# Reshaping an antibody against a Gemmatimonadota carrier domain

An aspartate, perched just ahead of a leucine- and valine-rich helix, marked the site studied here. It belonged to a carrier domain-containing protein from unclassified Gemmatimonadota, and the binder was an antibody Fv. Every structure and outcome below was computed, with nothing measured at the bench.

Target sequence: MMTASPIAAAAVQAELAAIFAKHLHIDVPTPETDLVATGQLDSLGVVELLLQLEKHFGLRLDMEDLEIDPFRSLATLTAFIITHRSGGH

Starting antibody: VH: QVQLVQSGAEVKKPGASVKVSCRASGYIFPGDKISWVRQAPGQGLEWMGWIQIVNGYTDYSQKLQGRVTMTTDTSTNTVYMELRTLQSDDTAVYYCARINSSLELFDVYSGMDVWGQGTTVTVSS VL: DVVMTQSPLSLPVTLGQPASISCRSSQSLEQYQGIQPLNWFQQGPGQSPRRLIYKASDRDSGVPDRFSGSGSGTDFTLKISRVEAEDVGVYYCMQQSIDTSTFGGGTKVEIK

The two are predicted to dock like this:
Amino acid sequence: MMTASPIAAAAVQAELAAIFAKHLHIDVPTPETDLVATGQLDSLGVVELLLQLEKHFGLRLDMEDLEIDPFRSLATLTAFIITHRSGGH
Amino acid sequence: QVQLVQSGAEVKKPGASVKVSCRASGYIFPGDKISWVRQAPGQGLEWMGWIQIVNGYTDYSQKLQGRVTMTTDTSTNTVYMELRTLQSDDTAVYYCARINSSLELFDVYSGMDVWGQGTTVTVSS
Amino acid sequence: DVVMTQSPLSLPVTLGQPASISCRSSQSLEQYQGIQPLNWFQQGPGQSPRRLIYKASDRDSGVPDRFSGSGSGTDFTLKISRVEAEDVGVYYCMQQSIDTSTFGGGTKVEIK
């Protein structure tokens, strides 16, 4: 398993922040902000986010198997994307 | 398990304001929103907007933008809807309804699953 | 802006017979992996609305199985397989987006 470079992770995180702002209407204060505990990310937001993750990163996740912890923050979501991009599956 | 209890009926004159309360009892999840929906006599349901209980974020219908304000009091789990500059065509039953968008239950697209009993607002001279 | 159009506006039915209510949206409601954020509500005389169906076809808890929802994209249907006296009232479809909720105009079901 290849560890993503700091530049690649920063690029993914910046793209996610733009997705949140443009498509979910969420200005995320910090990469570590817990978007679930603050109520900013809700179930409607997750469905829209999944659509954008497929479009921007080719990531296809089954709703049936979805775990919420990767979606708590920009930082956790960035790590999740990097891990899943490397395998395709 | 969640119940929404609204304040009592109001009679107002044109030009006045009304403030209706909606108190939530039971469990409230961080993502949940309270939507306000009104129904004029003999008419259909009209969405007015929503407020997110925990953080106070709002989104209002374009028709009512500038006349409506929604607020929360998290210490009492109460949401308020204020409609200003009332006219006779604002006479309606005003409902609050929960949009269950909490991720703890992971119930995607659960909209308006719990409704309050309604508050009649009559605007007459 | 999404516009929701219901038909018919009034639906007189005979007890025990089926009823069918149509809801059409001005644009596709389809979301990720085919999720249809379309709800159906029932409002009896003098009552608050009650949710019957969510995600186009999922019955809410306690809703009798004579109610069913179907459809996708822009065209949705609520069916009552055998109308009972308690089914009298007005039925509304509603789309639920991240930004807004939009109701159809309603369909009044009454016993003829």
């Amino acid at each position: 398993m290849m560890t993503a470079s700091p530049i690649a992770a920063a690029a993914v995180q910046a793209e996610l922040a733009a997705i949140f702002a443009k498509h979910l209407h969420i200005d995320v204060p910090t990469p570590e902000t817990d978007l679930v505990a603050t109520g900013q990310l809700d179930s409607l937001g997750v469905v829209e986010l999944l659509l954008q993750l497929e479009k921007h990163f080719g990531l296809r996740l089954d709703m049936e198997d979805l775990e919420i912890d990767p979606f708590r923050s920009l930082a956790t979501l960035t790590a999740f994307i990097i891990t899943h991009r490397s395998g395709g599956h | 398990q969640v119940q929404l209890v609204q304040s009592g009926a109001e009679v107002k004159k044109p030009g006045a304001s009304v403030k209706v309360s909606c108190r939530a009892s039971g469990y409230i999840f961080p993502g949940d929103k309270i939507s306000w929906v009104r129904q004029a006599p003999g008419q259909g349901l009209e969405w007015m907007g929503w407020i997110q209980i925990v953080n106070g974020y709002t989104d209002y219908s374009q028709k009512l933008q500038g006349r409506v304000t929604m607020t929360t009091d998290t210490s009492t789990n109460t949401v308020y809807m204020e409609l200003r500059t009332l006219q006779s065509d604002d006479t309606a039953v005003y409902y609050c309804a929960r949009i269950n968008s909490s991720l703890e239950l992971f119930d995607v697209y659960s909209g308006m699953d719990v409704w309050g009993q309604g508050t009649t607002v009559t605007v007459s001279s | 802006d999404v516009v929701m159009t219901q038909s018919p506006l009034s639906l007189p039915v005979t007890l025990g017979q089926p009823a069918s209510i149509s809801c059409r949206s001005s644009q596709s409601l389809e979301q990720y992996q085919g999720i249809q954020p379309l709800n159906w509500f029932q409002q009896g005389p003098g009552q608050s609305p009650r949710r019957l169906i969510y995600k186009a076809s999922d019955r809410d808890s306690g809703v009798p199985d004579r109610f069913s929802g179907s459809g996708s994209g822009t065209d949705f249907t609520l069916k009552i397989s055998r109308v009972e006296a308690e089914d009298v009232g007005v039925y509304y479809c509603m789309q639920q987006s991240i930004d807004t909720s939009t109701f159809g105009g309603g369909t009044k079901v009454e016993i003829k």

Numbering runs sequentially along each chain, without an antibody numbering scheme. In the starting model that aspartate, target D42, formed a salt bridge with heavy-chain K33. Heavy-chain Q52 and N55 hydrogen-bonded to the backbone of target G39 and T38, respectively, while CDR-H3 and CDR-L1 lay against the helix and the stretch beyond it. Each round introduced several replacements into the parent sequence, meaning the best design up to that point.

## Round 1: heavy-chain I28T/G31N

Heavy-chain I28T/G31N was predicted to be advantageous and was carried forward. Position 28 had no stable partner before or after. The glycine had grazed target G39 and D42, and the asparagine extended that light contact to V36 and L41, while light-chain Q96 left target L44. Such faint additions did not clearly explain the gain.

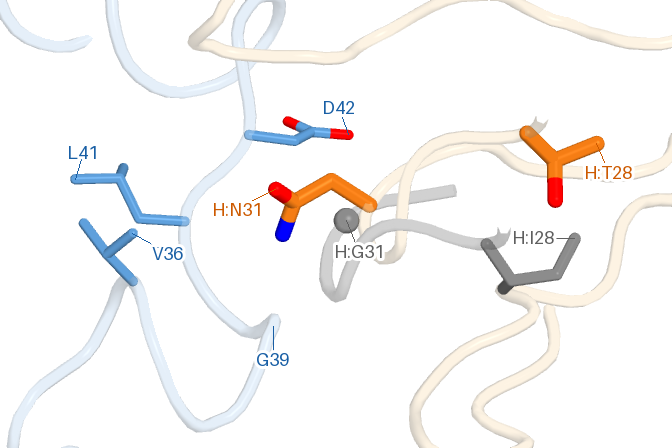
Heavy-chain G31N and I28T are shown with target V36, G39, L41 and D42, with old side chains gray, new ones orange and target residues blue. These views use one predicted model apiece and draw its polar contacts as dashes; the text goes by what most predictions agree on, which may be fewer bonds.

## Round 2: heavy-chain N31D, light-chain Y32P/D99E

With heavy-chain N31D and light-chain Y32P/D99E, predicted affinity fell sharply. In the parent sequence, light-chain Y32 rested against target L50, L51, E54 and M63 and hydrogen-bonded to the L61 backbone, while light-chain D99 bonded to target H25. The variant could not be placed reliably. Proline offers neither an aromatic ring nor a hydroxyl, making it a plausible but unproven cause.

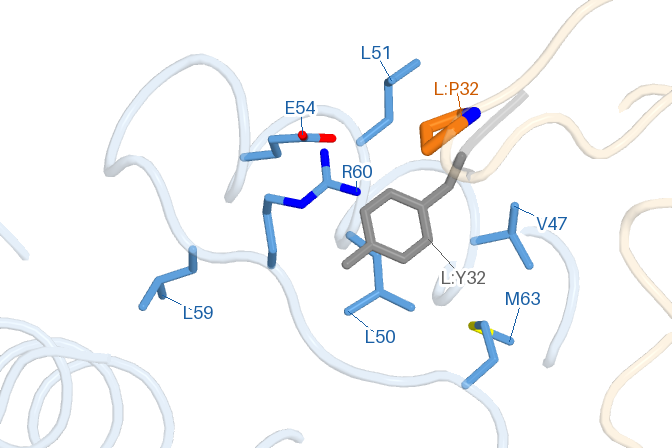
Light-chain Y32P is overlaid on the parent pose beside target L50, L51, E54 and M63.

## Round 3: heavy-chain N100V/L103R, light-chain Q31Y

Heavy-chain N100V/L103R with light-chain Q31Y brought a large predicted loss. Heavy-chain L103 had nestled among target V36, D42, S43, V46 and I68, whereas arginine only brushed G39 and D42. Heavy-chain S101 lost its hydrogen bonds to target S43, and light-chain Y31 lacked the glutamine's bond to target E48. A charge beside a partly nonpolar patch may have rearranged CDR-H3.

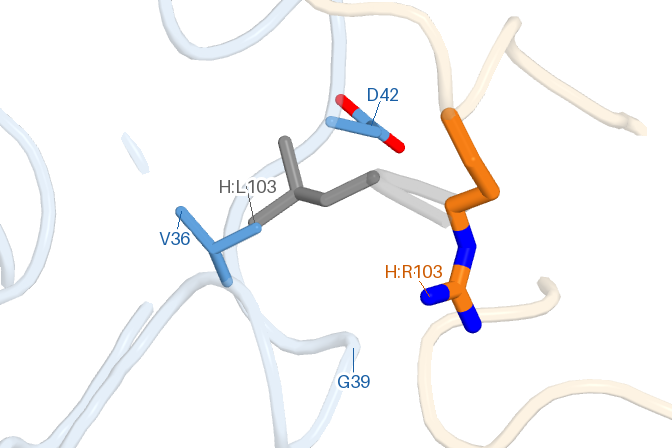
Heavy-chain L103R appears near target V36, G39 and D42, with the old binder superposed on the new pose.

## Round 4: heavy-chain S101I, light-chain Q31V/I35F

The predicted effect of heavy-chain S101I with light-chain Q31V/I35F was negative. Isoleucine stayed against target D42 but lost the serine's hydrogen bonds to D42 and S43. Light-chain V31 could not bond to target E48, and light-chain F35 exchanged target M63 for L44. Bulk beside the aspartate or the missing polar partners could have been responsible.

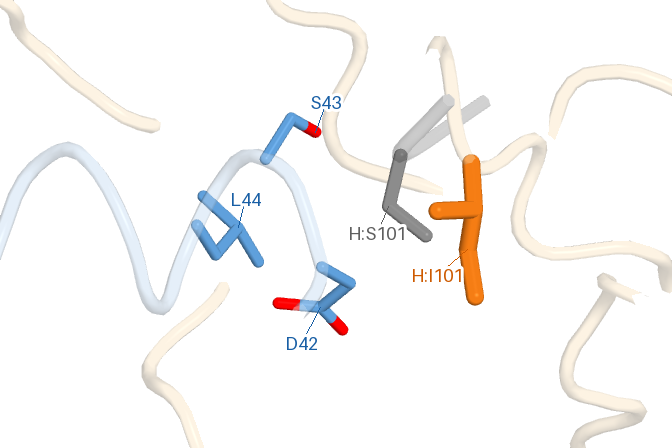
Heavy-chain S101I is shown beside target D42, S43 and L44.

## Round 5: heavy-chain Q52R/L103E

Heavy-chain Q52R/L103E was predicted to be severely damaging. The glutamine had bonded to the target G39 backbone, and the leucine had covered the patch around target V46. No trustworthy complex emerged. A glutamate there would face nonpolar side chains and the like charge of target D42, although the arginine could also have contributed.

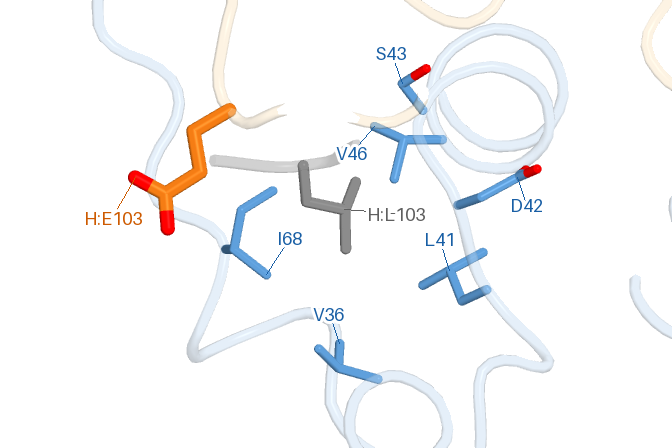
Heavy-chain L103E is overlaid on the parent pose among target V36, D42, S43, V46 and I68.

## Round 6: heavy-chain Q52N/Y57N, light-chain P37L

The modelled interface improved with heavy-chain Q52N/Y57N and light-chain P37L, and all three entered the parent sequence. The shorter heavy-chain N52 kept the bond to the target G39 backbone, while heavy-chain N57 gave up a marginal contact with target Q40. Light-chain L37 reached target L44, where proline had contributed nothing steady. That leucine pairing may have buried enough nonpolar surface to offset hydrogen bonds lost at heavy-chain S101.

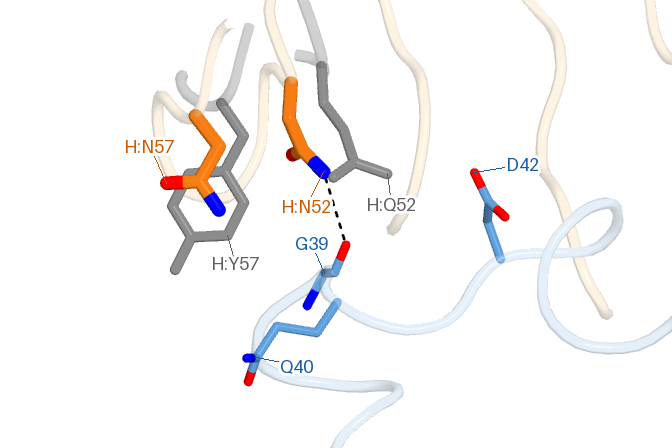
Heavy-chain Q52N and Y57N appear with target G39, Q40 and D42.

## Round 7: heavy-chain N31H/D107E, light-chain Y32N

Predicted affinity fell steeply with heavy-chain N31H/D107E and light-chain Y32N. Of the tyrosine's partners, the small asparagine retained only target L50. Heavy-chain H31 lacked the bond that N31 had by then formed with the target L41 backbone, and light-chain L37 left target L44. Uncovering the surface beneath the aromatic ring was a likely contributor.

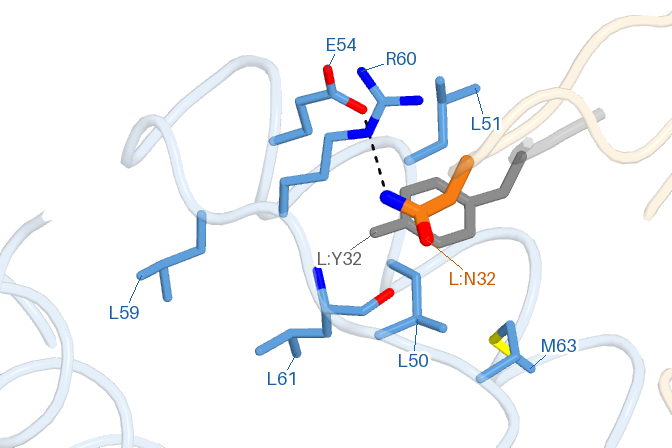
Light-chain Y32N is shown with target L50, L51, E54, L61 and M63.

## Round 8: heavy-chain S110T, light-chain I35V/I98V

Heavy-chain S110T with light-chain I35V/I98V gave a predicted loss. Light-chain position 98 switched from target L24 to L44 and E48, and light-chain V35 made no lasting contact. Heavy-chain T110 also met target L44, but light-chain L37 no longer did. Shortening the isoleucines perhaps cost more coverage than the new contacts restored.

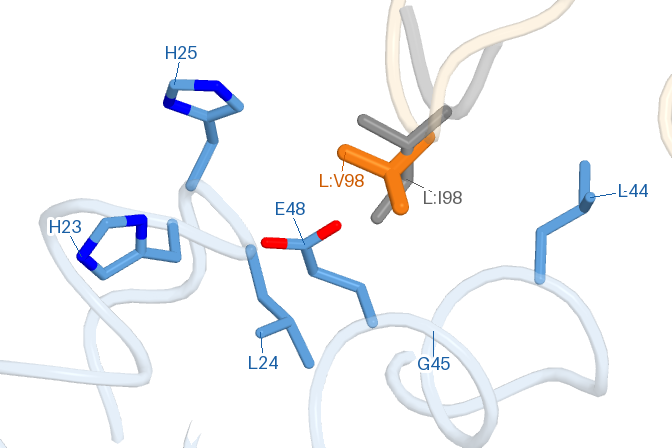
Light-chain I98V appears with target L24, H25, L44 and E48.

## Round 9: heavy-chain N31T/V54I/S110F

Heavy-chain N31T/V54I/S110F was predicted to be tolerated, with no advantage, so the parent sequence stayed. Threonine dropped the bond to target L41, isoleucine sat against target G39 as valine had, and phenylalanine made fuller contact with target L44. Either these changes mattered little or they cancelled.

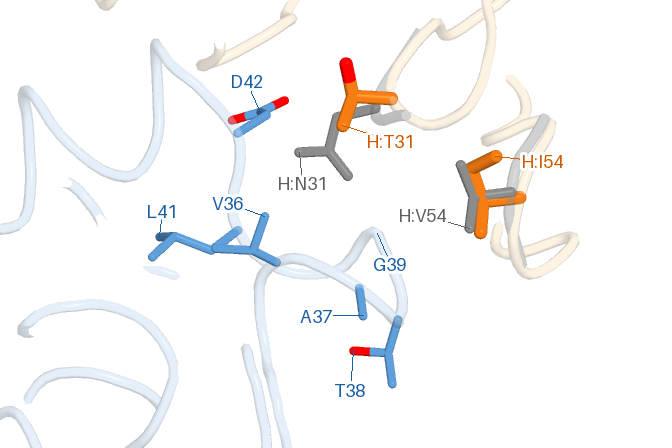
Heavy-chain N31T and V54I are shown near target V36, G39, L41 and D42.

## Round 10: heavy-chain S110P, light-chain Y32R/Q33L

For heavy-chain S110P with light-chain Y32R/Q33L, the predicted effect was strongly negative. Both original light-chain residues had hydrogen-bonded to the target L61 backbone. The variant's placement was too uncertain to read, but a flexible, charged arginine was probably a poor substitute for a ring lying on leucines and methionine.

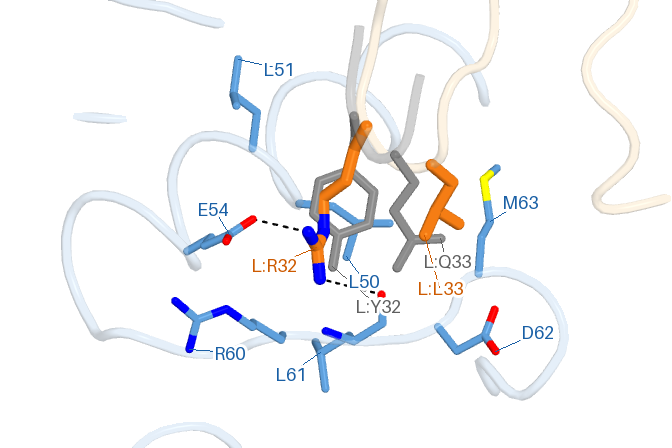
Light-chain Y32R and Q33L appear with target L50, L51, E54, L61 and M63.

## Round 11: heavy-chain L103P, light-chain T100S

Heavy-chain L103P with light-chain T100S left predicted affinity about level and was not adopted. Proline kept none of the leucine's contacts, heavy-chain V108 left target V47, and light-chain position 100 remained unengaged. The contacts did not explain this tolerance. It suggested that rounds 3 and 5 had suffered from added charge or accompanying replacements more than from removing leucine.

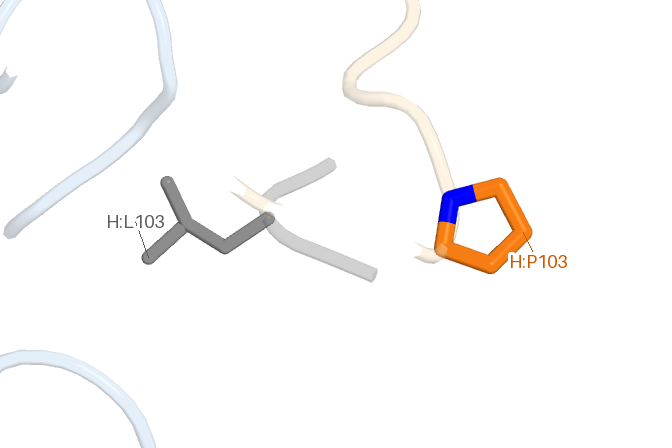
Heavy-chain L103P is shown with the old binder superposed on the new pose and no target residue near enough to draw.

## Round 12: heavy-chain S110F, light-chain I35V/L37I

The modelled interface deteriorated with heavy-chain S110F and light-chain I35V/L37I. Phenylalanine again met target L44, but light-chain I37 only skimmed it, and light-chain V35 kept just a faint contact with target M63. Since heavy-chain S110F had been tolerated in round 9, suspicion fell on the light chain. Round 8 had likewise combined I35V with weakened packing at position 37.

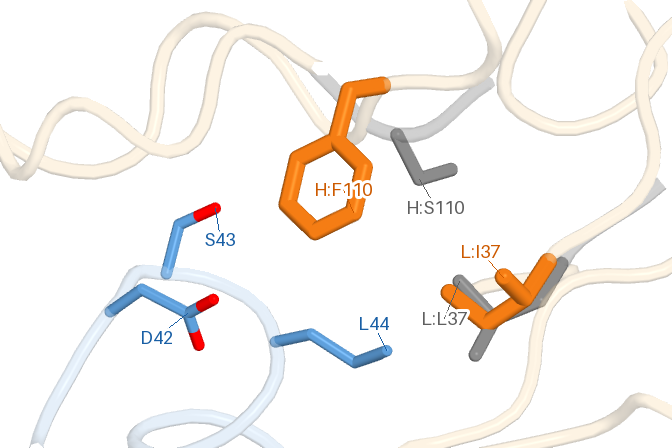
Heavy-chain S110F and light-chain L37I appear beside target D42, S43 and L44.

## Round 13: heavy-chain F106W, light-chain Y32M

Heavy-chain F106W with light-chain Y32M produced a large predicted loss. Methionine still touched target L50 and L51 but lost E54, M63 and the L61 hydrogen bond. Tryptophan kept target V46 and L66 while trading E67 and I68 for M63. Nonpolar character alone seemed insufficient to replace the tyrosine, though the tryptophan's share was unknown.

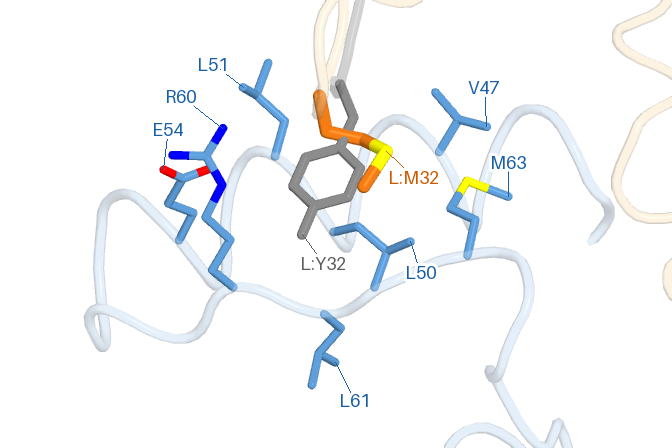
Light-chain Y32M is shown with target L50, L51, E54, L61 and M63.

## Round 14: heavy-chain S101L, light-chain S97P

Heavy-chain S101L with light-chain S97P was predicted to be highly damaging. Leucine retained contact with target D42, added L44 and made a further hydrogen bond to S43 through its backbone. Proline grazed target L44 as serine had. Nothing in these contacts accounted for the result, although crowding or loop strain was possible.

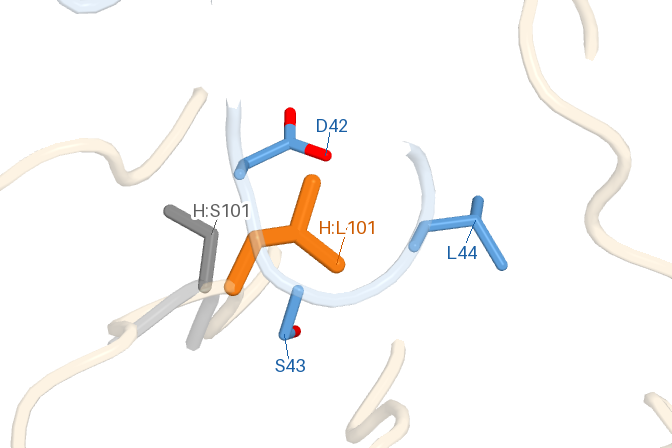
Heavy-chain S101L appears next to target D42, S43 and L44.

## Round 15: heavy-chain N31D/Y109S/S110P

The predicted effect of heavy-chain N31D/Y109S/S110P was neutral, and the parent sequence was retained. Aspartate lost the bond to target L41, serine lost a slight contact with target S43, and proline settled against target L44. Tolerance of N31D and S110P here pointed toward the light-chain replacements as the trouble in rounds 2 and 10.

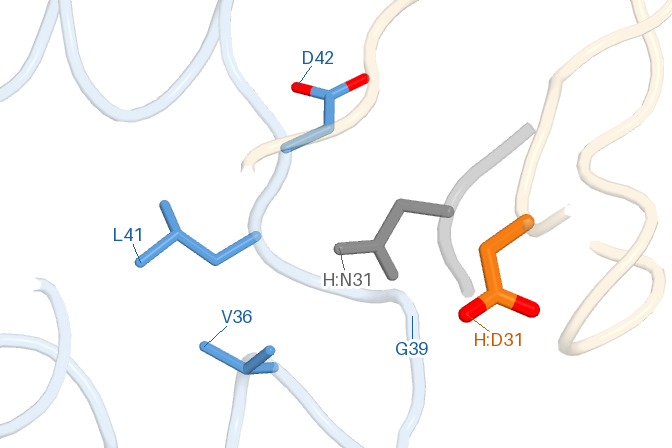
Heavy-chain N31D is shown with target V36, G39, L41 and D42.

## Round 16: heavy-chain N52D/S101T/L103S

Predicted affinity fell with heavy-chain N52D/S101T/L103S. Position 52 lost its bond to target G39, position 101 lost its bond to target S43, and position 103 disengaged. Heavy-chain N55 also released target T38. Unlike asparagine, a charged aspartate side chain cannot donate a hydrogen bond, which may have loosened the hold on this target loop.

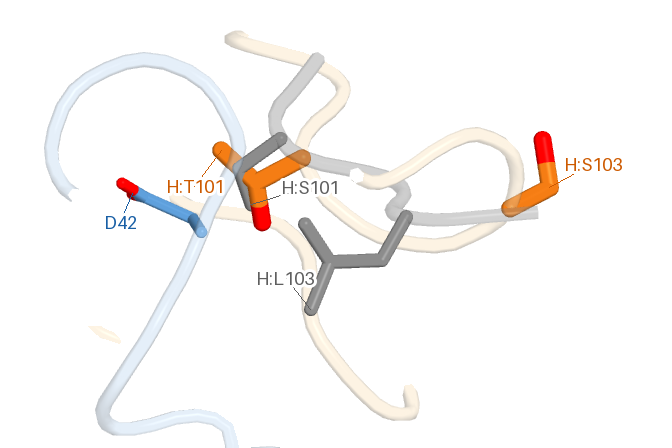
Heavy-chain L103S and S101T appear with target D42, with the old binder superposed on the new pose.

## Round 17: heavy-chain N31T/F106S/Y109K

Heavy-chain N31T/F106S/Y109K yielded a predicted gain and was kept. Phenylalanine had covered target V46, L66, E67 and I68, whereas serine lay against target E64. Heavy-chain L105 took over target V46 and L66, and the heavy-chain S102 backbone bonded to target S43. Threonine merely brushed target V36, and lysine found no stable partner. Removing the ring may have let CDR-H3 repack, although that replacement was never tested alone.

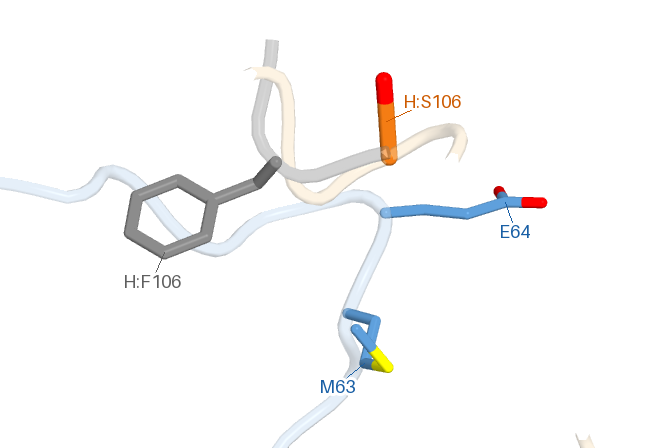
Heavy-chain F106S is shown near target M63 and E64, with the old binder superposed on the new pose.

## The resulting antibody

The round 17 design was the best overall, with a confidently modelled interface and a large predicted gain over the start. It carried heavy-chain I28T/G31T/Q52N/Y57N/F106S/Y109K and light-chain P37L.

Final antibody: VH: QVQLVQSGAEVKKPGASVKVSCRASGYTFPTDKISWVRQAPGQGLEWMGWINIVNGNTDYSQKLQGRVTMTTDTSTNTVYMELRTLQSDDTAVYYCARINSSLELSDVKSGMDVWGQGTTVTVSS VL: DVVMTQSPLSLPVTLGQPASISCRSSQSLEQYQGIQLLNWFQQGPGQSPRRLIYKASDRDSGVPDRFSGSGSGTDFTLKISRVEAEDVGVYYCMQQSIDTSTFGGGTKVEIK

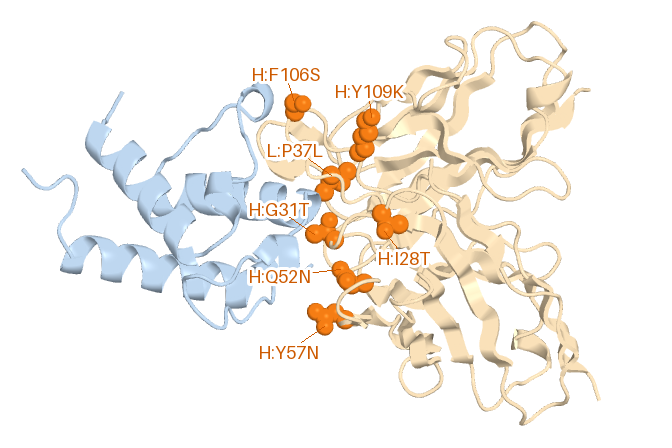
The whole final complex shows the target in pale blue, the binder in pale orange and side chains that differ from the start as orange spheres.

## What this target wants from a binder

The predictions most consistently favored tyrosine at light-chain position 32, covering target L50, L51, E54 and M63 and bonding to the L61 backbone. Every variant that replaced it suffered a large predicted loss, though always alongside other replacements.

Around target T38 to S43, they favored polar partners: heavy-chain amides at 52 and 55 for the backbone, and a small serine at 101. Heavy-chain K33 supplied the salt bridge to target D42 in both the starting and final models but was never varied. Light-chain Q31 offered a further polar partner, for target E48.

On the nonpolar surface, they favored aliphatic side chains with enough reach: light-chain L37 on target L44, light-chain I35 on target M63, light-chain I98 on target L24, and heavy-chain L105 on target V46 and L66. Heavy-chain positions 31, 109 and 110 accepted varied chemistry.

The predictions argued against charge at heavy-chain 52 or 103, extra bulk at heavy-chain 101 and shortening the light-chain isoleucines, with each warning inferred from replacements made in combination.